The target is a non-specific lipid-transfer protein from Alphaproteobacteria, possibly just one domain of it: MSLTELTETVRGKVANSSISSIIKFDLGETGVIRIDGSQKPPAVDNEDGDADCTIKVSLDDFRDIMDGSQNAQMAFMMGKLKVEGDMGAAMQLAGAL

The starting binder is an antibody Fv: VH: QVQLQQSGPEVVKPGASVKMSCKASGYTSKDLFMHWVRQKPGQGLDWIGYIVLNDDFLDYDEKFKGKATLTSDTSTSTAYMELSSLRSEDTAVYYCARDSDAFIAGMILAYWGQGTLVTVSS VL: DIVMTQSPDSLAVSLGERVTMNCKSSQSVLDEDTGNDRLAWYQQKPGQSPKLLIYWVSLRNSGVPDRFSGSGSGTDFTLTISSVQAEDVAVYYCQQFFPGVTFGGGTKLEIK

The site is largely hydrophobic, formed by helical residues between A72 and M77 and between M87 and L93, with nearby loops and the strand residues I55, L81 and V83. Antibody residues carry H: for the heavy chain or L: for the light, numbered sequentially along each; target residues have no prefix. Every structure and outcome here is a computer prediction, not a measurement. Each mutant is built on the baseline, the best design so far, and compared with it.

In CDR-L1, L:N36 rests against M87. Is L:N36K a neutral substitution for predicted binding? No, it is computed to be beneficial, and the mutant becomes the baseline. Lysine rests on the same methionine. Its long aliphatic stem may suit that greasy neighbor better than an amide, though the contacts alone do not explain the gain.

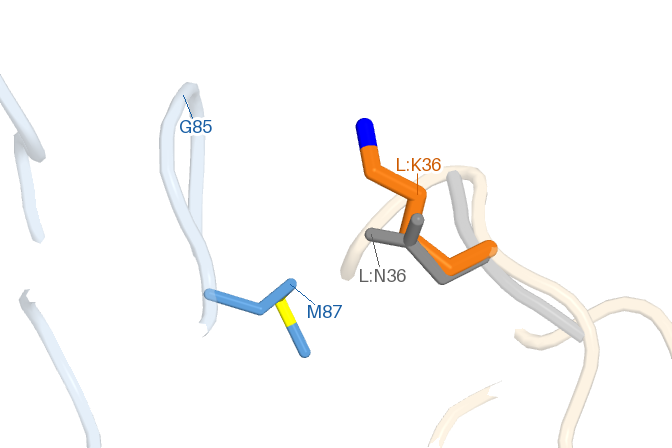
L:N36K beside G85 and M87, with the old side chain gray, the new one orange and target residues blue, as in all the close-ups. Here and below, any dashes link polar atoms that lie close in one sampled model; the discussion ignores those that don't recur across predictions.

H:A102 in CDR-H3 touches M91 and A94, while L:F98 in CDR-L3 has no steady partner on the target. Do H:A102L and L:F98M together make a weaker binder in the model? Yes, weaker, so both are dropped. Leucine keeps alanine's partners and adds a backbone hydrogen bond to Q73, and methionine finds no steady contact. But H:D101 leaves A94, and H:F103 loses F76 and V83. Leucine's bulk may displace the loop, though neither substitution can be blamed alone.

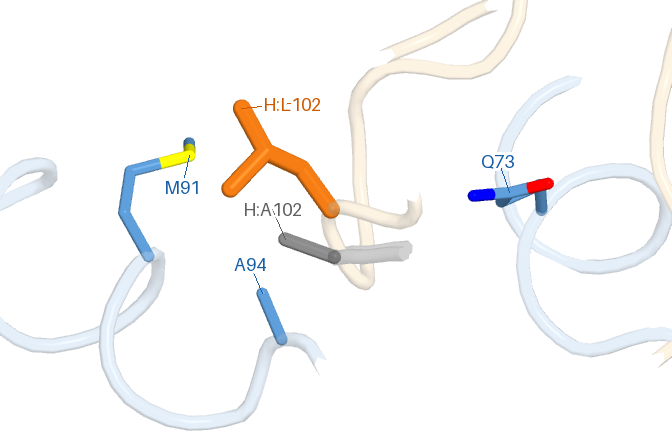
H:A102L with Q73, M91 and A94.

H:F103, also in CDR-H3, sits among I55, A72, Q73, F76, L81, V83 and L93. Should we worry about H:F103T? Yes, binding is predicted to worsen greatly, and we keep phenylalanine. The mutant cannot be placed on the target with confidence. A short, polar threonine presumably leaves this hydrophobic pocket mostly empty.

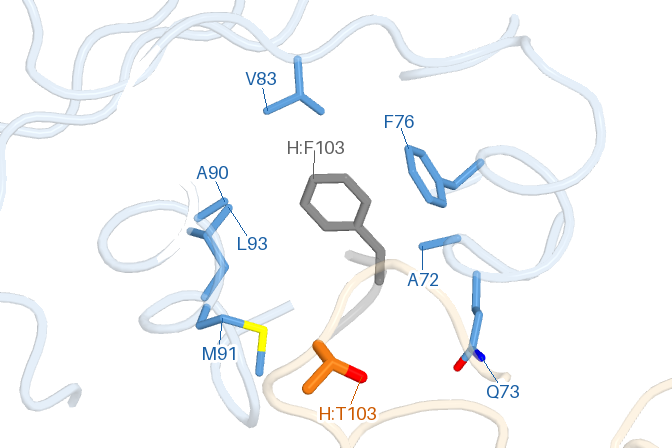
H:F103T laid onto the earlier design's pose, with A72, Q73, F76, V83, A90, M91 and L93.

What is the verdict on H:A102S, which replaces the alanine lying against M91 and A94? Favorable: predicted binding is stronger, and this is our new baseline. Serine touches only M91. H:D101 trades packing on A94 for a backbone-to-backbone hydrogen bond with G95, and H:F103 exchanges L93 for L97. A small polar residue probably lets the loop settle more comfortably.

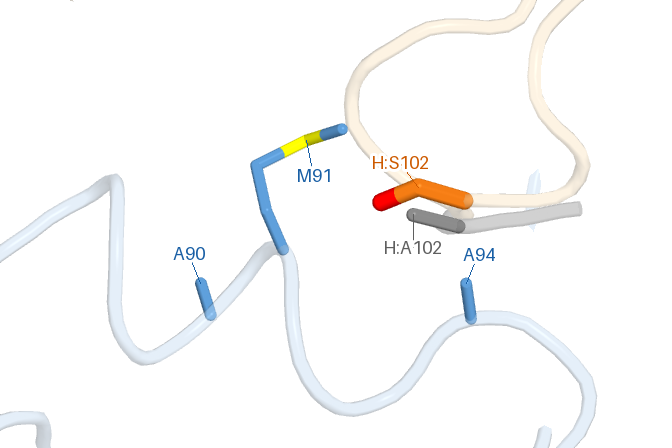
H:A102S with A90, M91 and A94.

The pocket around H:F103 now includes A90 and L97. Is H:F103W worth pursuing? No, it is predicted to bind far worse. Tryptophan reaches nearly the same residues, with L93 in place of A90, so the contacts say little about the loss. Taken with threonine, it suggests a pocket sized for phenylalanine, where a larger ring is strained.

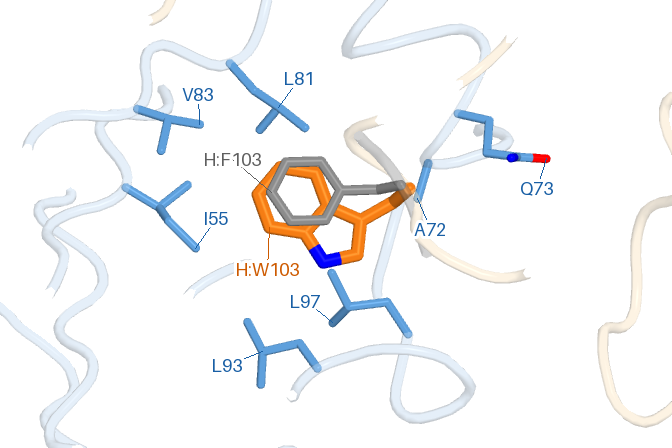
H:F103W among I55, A72, Q73, L81, V83, L93 and L97.

Further along CDR-H3, H:M107 lies against M77. Is H:M107Y deleterious to modelled binding? Yes, and methionine stays. Tyrosine still meets M77, and H:F103 even regains L93, so no lost contact accounts for the result. A flexible methionine may simply fit here better than a rigid ring.

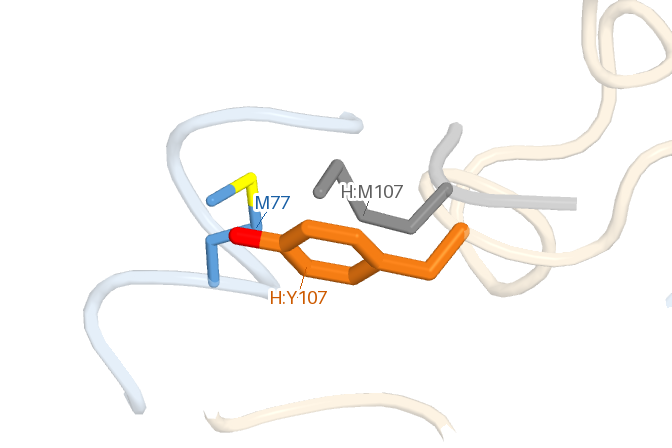
H:M107Y beside M77.

H:F57 in CDR-H2 covers M74, and H:S102 touches M91. Is the pairing of H:F57I and H:S102T neutral? No, it is predicted to be detrimental, and neither is kept. Isoleucine still meets M74, and threonine adds A94 to M91. The cost could be the lost aromatic face, a branched side chain crowding CDR-H3, or both.

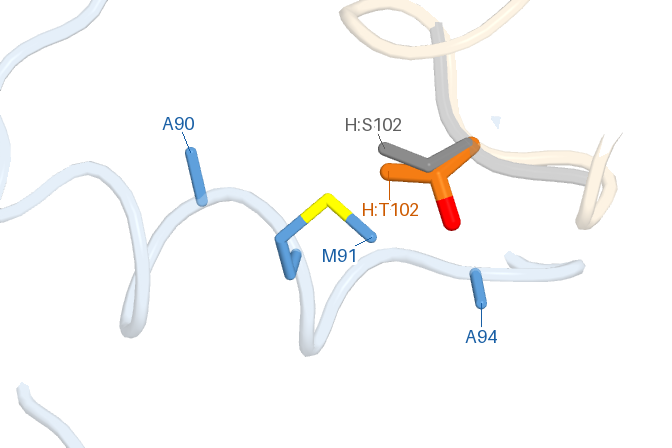
H:S102T with A90, M91 and A94.

In CDR-L1, L:T34 nestles against F76, V83 and M87. Does L:T34Y weaken computed binding? Yes, severely, so threonine remains. Tyrosine keeps V83 and M87 and hydrogen-bonds to the M87 backbone, but loses F76. The backbone bond between L:D33 and V83 also goes, as do the contacts of L:K36 with M87 and L:L59 with G88. The large ring probably pushes the light chain out of position.

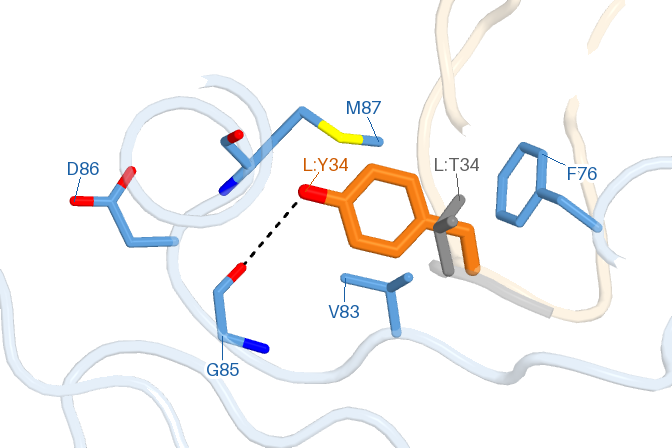
L:T34Y with F76, V83, G85, D86 and M87.

Is there cause for concern in H:S102G, which removes the side chain resting on M91? Yes, predicted binding falls sharply, and the mutant is set aside. Glycine only grazes Q73 and A94. H:F103 shifts away from F76 and V83 and meets F25, while H:A105 loses M91. Glycine's backbone freedom likely unsettles the loop that aims the phenylalanine.

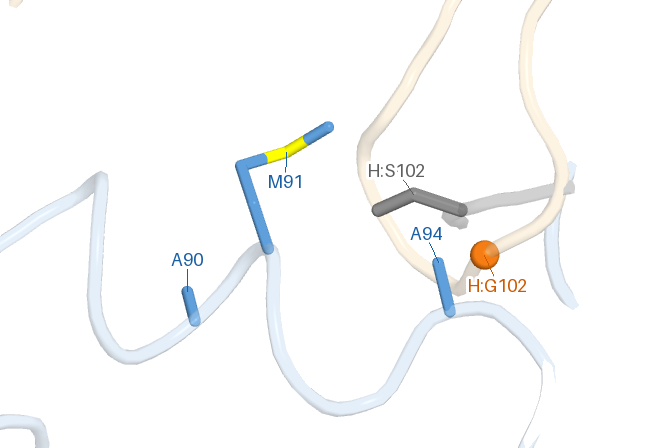
H:S102G with A90, M91 and A94.

H:D99, at the start of CDR-H3, hydrogen-bonds to Q73. How does H:D99S fare? Favorably: the model predicts stronger binding, and the baseline takes it on. Serine keeps the bond, and the backbones of H:S100 and H:S102 now bond to Q73 too. H:D101 returns to A94 and gives up its bond with G95, while H:I104 loses A90 and H:A105 loses M91. A smaller, uncharged residue seems to let the loop close around the glutamine.

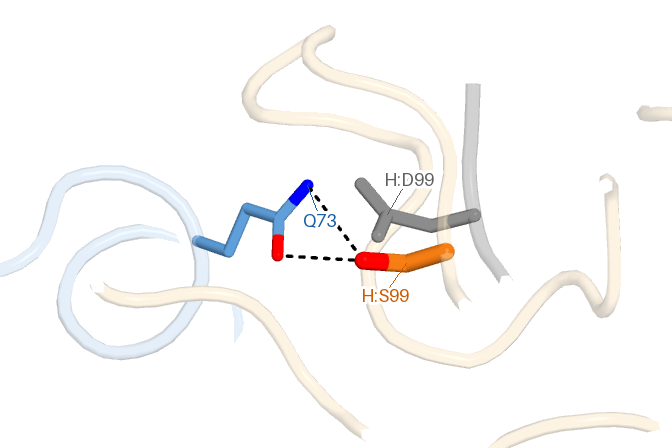
H:D99S beside Q73.

With H:S102 now bonded to Q73 through its backbone and still touching M91, does H:S102M merit pursuit? No, its modelled binding is worse, and serine stays. Methionine keeps the bond and spreads over A90, M91, L93 and A94, but H:D101 loses A94 and H:F103 loses A90. The added surface apparently comes at the neighbors' expense.

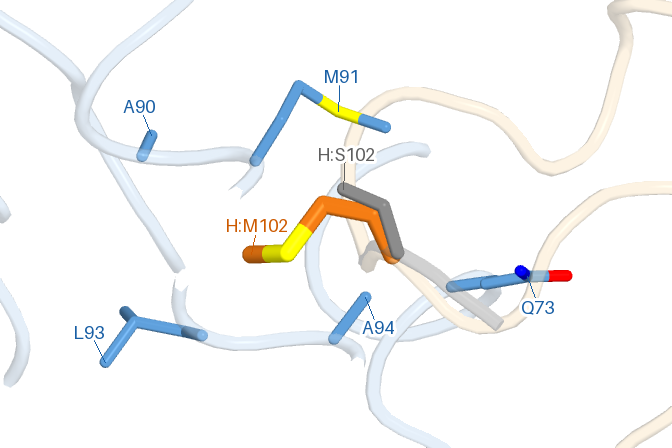
H:S102M with Q73, A90, M91, L93 and A94.

H:D55 in CDR-H2 has no steady target contact, and H:I104 in CDR-H3 lies on F76, M87 and M91. Are H:D55E and H:I104L jointly deleterious? No, they are predicted to be advantageous, and both enter the baseline. Glutamate just brushes N71. Leucine keeps isoleucine's partners and adds A90, which H:F103 gives up. Leucine's shape may suit this hydrophobic patch better, but the credit belongs to the pair.

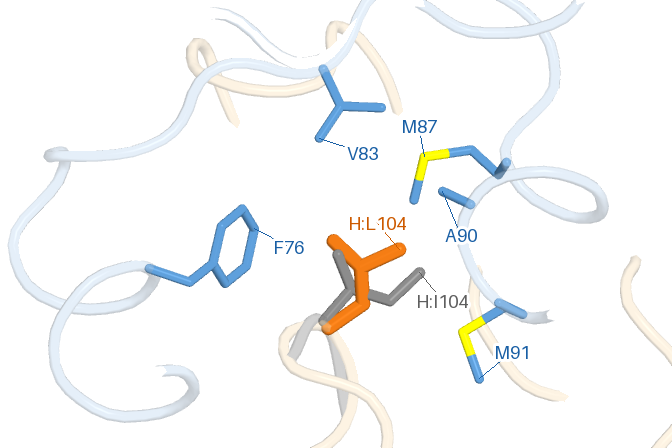
H:I104L with F76, V83, M87, A90 and M91.

H:S100 holds Q73 through its backbone. Is H:S100I neutral? Yes, predicted binding is about the same, and the baseline stands. The bond survives, as suits an interaction that needs no side chain. Isoleucine gains M91 while H:Y50 in CDR-H2 loses M77, and these changes may cancel.

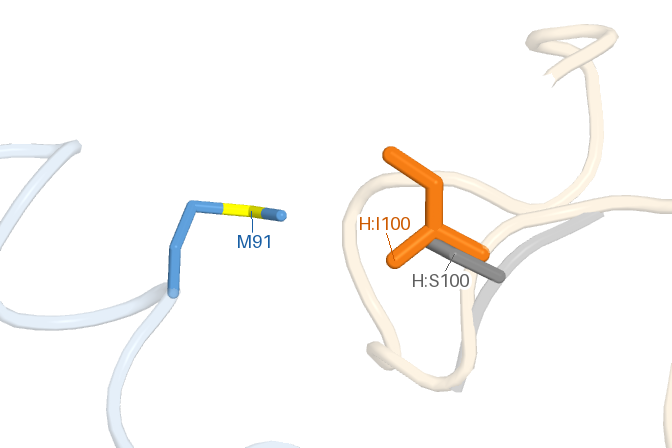
H:S100I beside M91.

In the current baseline, L:F98 reaches M77. Does L:F98L give a weaker binder? No, computed binding is essentially unchanged, and it is not adopted. Leucine makes no steady contact, while H:K30 gains a hydrogen bond to the backbone of target residue L97. The ring's contact with M77 seems to be worth little.

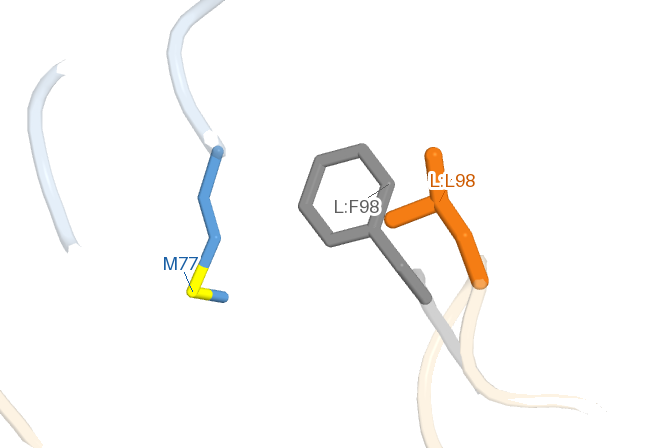
L:F98L near M77.

L:D33 in CDR-L1 packs against K82, forms a salt bridge with it, and pairs backbones with V83. Need we worry about L:D33S? No, it appears to leave predicted binding alone, and the baseline is unchanged. The salt bridge goes, and H:Y50 loses M74, but serine still touches K82 and bonds to V83. The backbone pairing probably matters more than the charge.

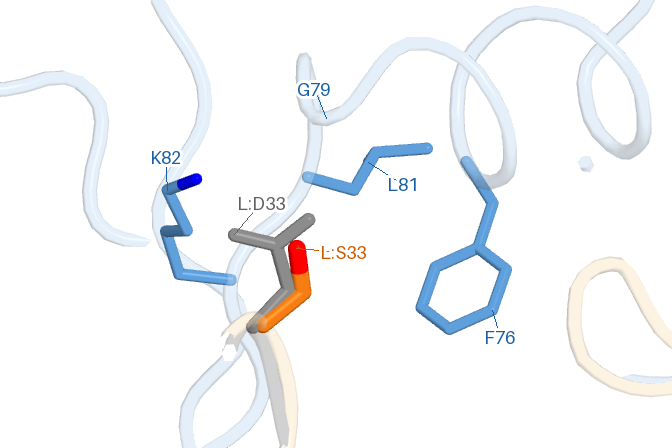
L:D33S with F76, G79, L81 and K82.

What is the verdict on L:F98R, which puts a charge in place of the ring touching M77? Indifferent: no real change is predicted, so phenylalanine stays. Like leucine, arginine finds no steady partner. Tolerance of such different side chains suggests a position at the rim of the interface.

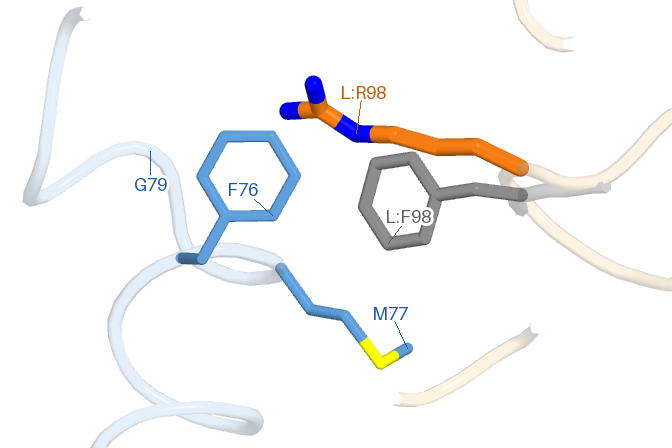
L:F98R with F76, M77 and G79.

Is H:S102E worth taking further, given serine's contact with M91 and backbone bond to Q73? No, it is expected to bind worse and is discarded. Glutamate keeps both and adds A94. H:F103 regains A90, but H:L104 loses it, and L:L59 leaves G88. Since uncharged methionine also does worse, size is a likelier common cause than charge.

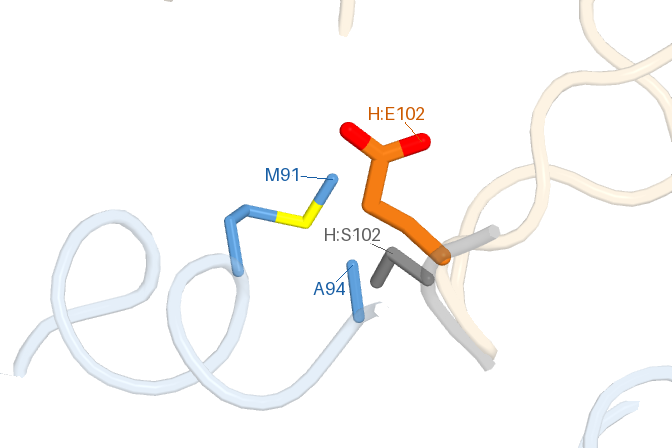
H:S102E with M91 and A94.

L:D31 in CDR-L1 only skims F76. Is L:D31V harmful to predicted binding? Yes, greatly, and aspartate is retained. Valine has no steady contact. Although H:F103 picks up A90, L:D33 loses both its salt bridge with K82 and its backbone bond with V83, and L:T34 loses F76. The aspartate probably shapes the loop that presents those neighbors.

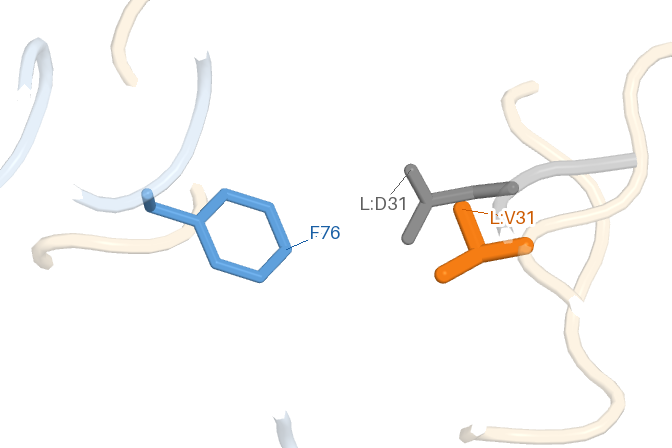
L:D31V near F76.

The best design carries L:N36K, H:A102S, H:D99S, H:D55E and H:I104L. It is predicted to bind far better than the start, with a confidently modelled interface: VH: QVQLQQSGPEVVKPGASVKMSCKASGYTSKDLFMHWVRQKPGQGLDWIGYIVLNEDFLDYDEKFKGKATLTSDTSTSTAYMELSSLRSEDTAVYYCARSSDSFLAGMILAYWGQGTLVTVSS VL: DIVMTQSPDSLAVSLGERVTMNCKSSQSVLDEDTGKDRLAWYQQKPGQSPKLLIYWVSLRNSGVPDRFSGSGSGTDFTLTISSVQAEDVAVYYCQQFFPGVTFGGGTKLEIK

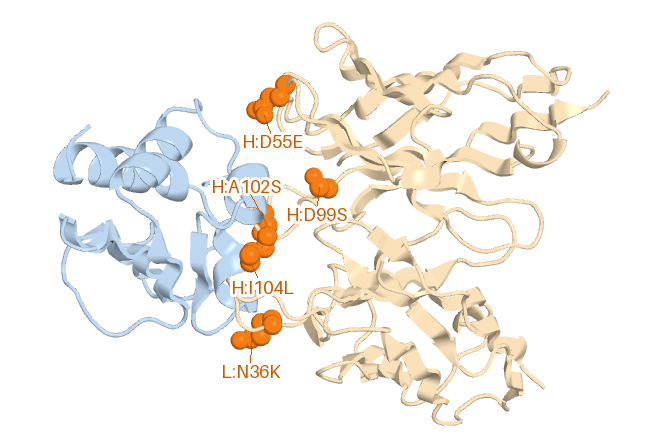
The whole final complex, with the target pale blue, the binder pale orange and side chains that differ from the start as orange spheres.

So what does this target want? The predictions favor phenylalanine at H:103, filling the pocket of I55, A72, F76, L81, V83 and L97, over either threonine or tryptophan. Around it they favor a small serine at H:102 and another at H:99, with the loop hydrogen-bonding to Q73. Hydrophobic side chains cover the target's methionines: H:L104 on M87 and M91, H:M107 on M77, and the rings of H:F33, H:Y50 and H:F57 around M74 and M77.

On the light chain, they favor lysine at L:36 beside M87, a compact threonine at L:34, and aspartate at L:31, which seems to support the backbone pairing of L:33 with V83. The side chains at L:33, L:98 and H:100 tolerate the substitutions tried. Avoid glycine or longer side chains at H:102, tyrosine at L:34 or H:107, and valine at L:31. In these models, an extra contact is seldom worth disturbing the loops that hold the rest in place.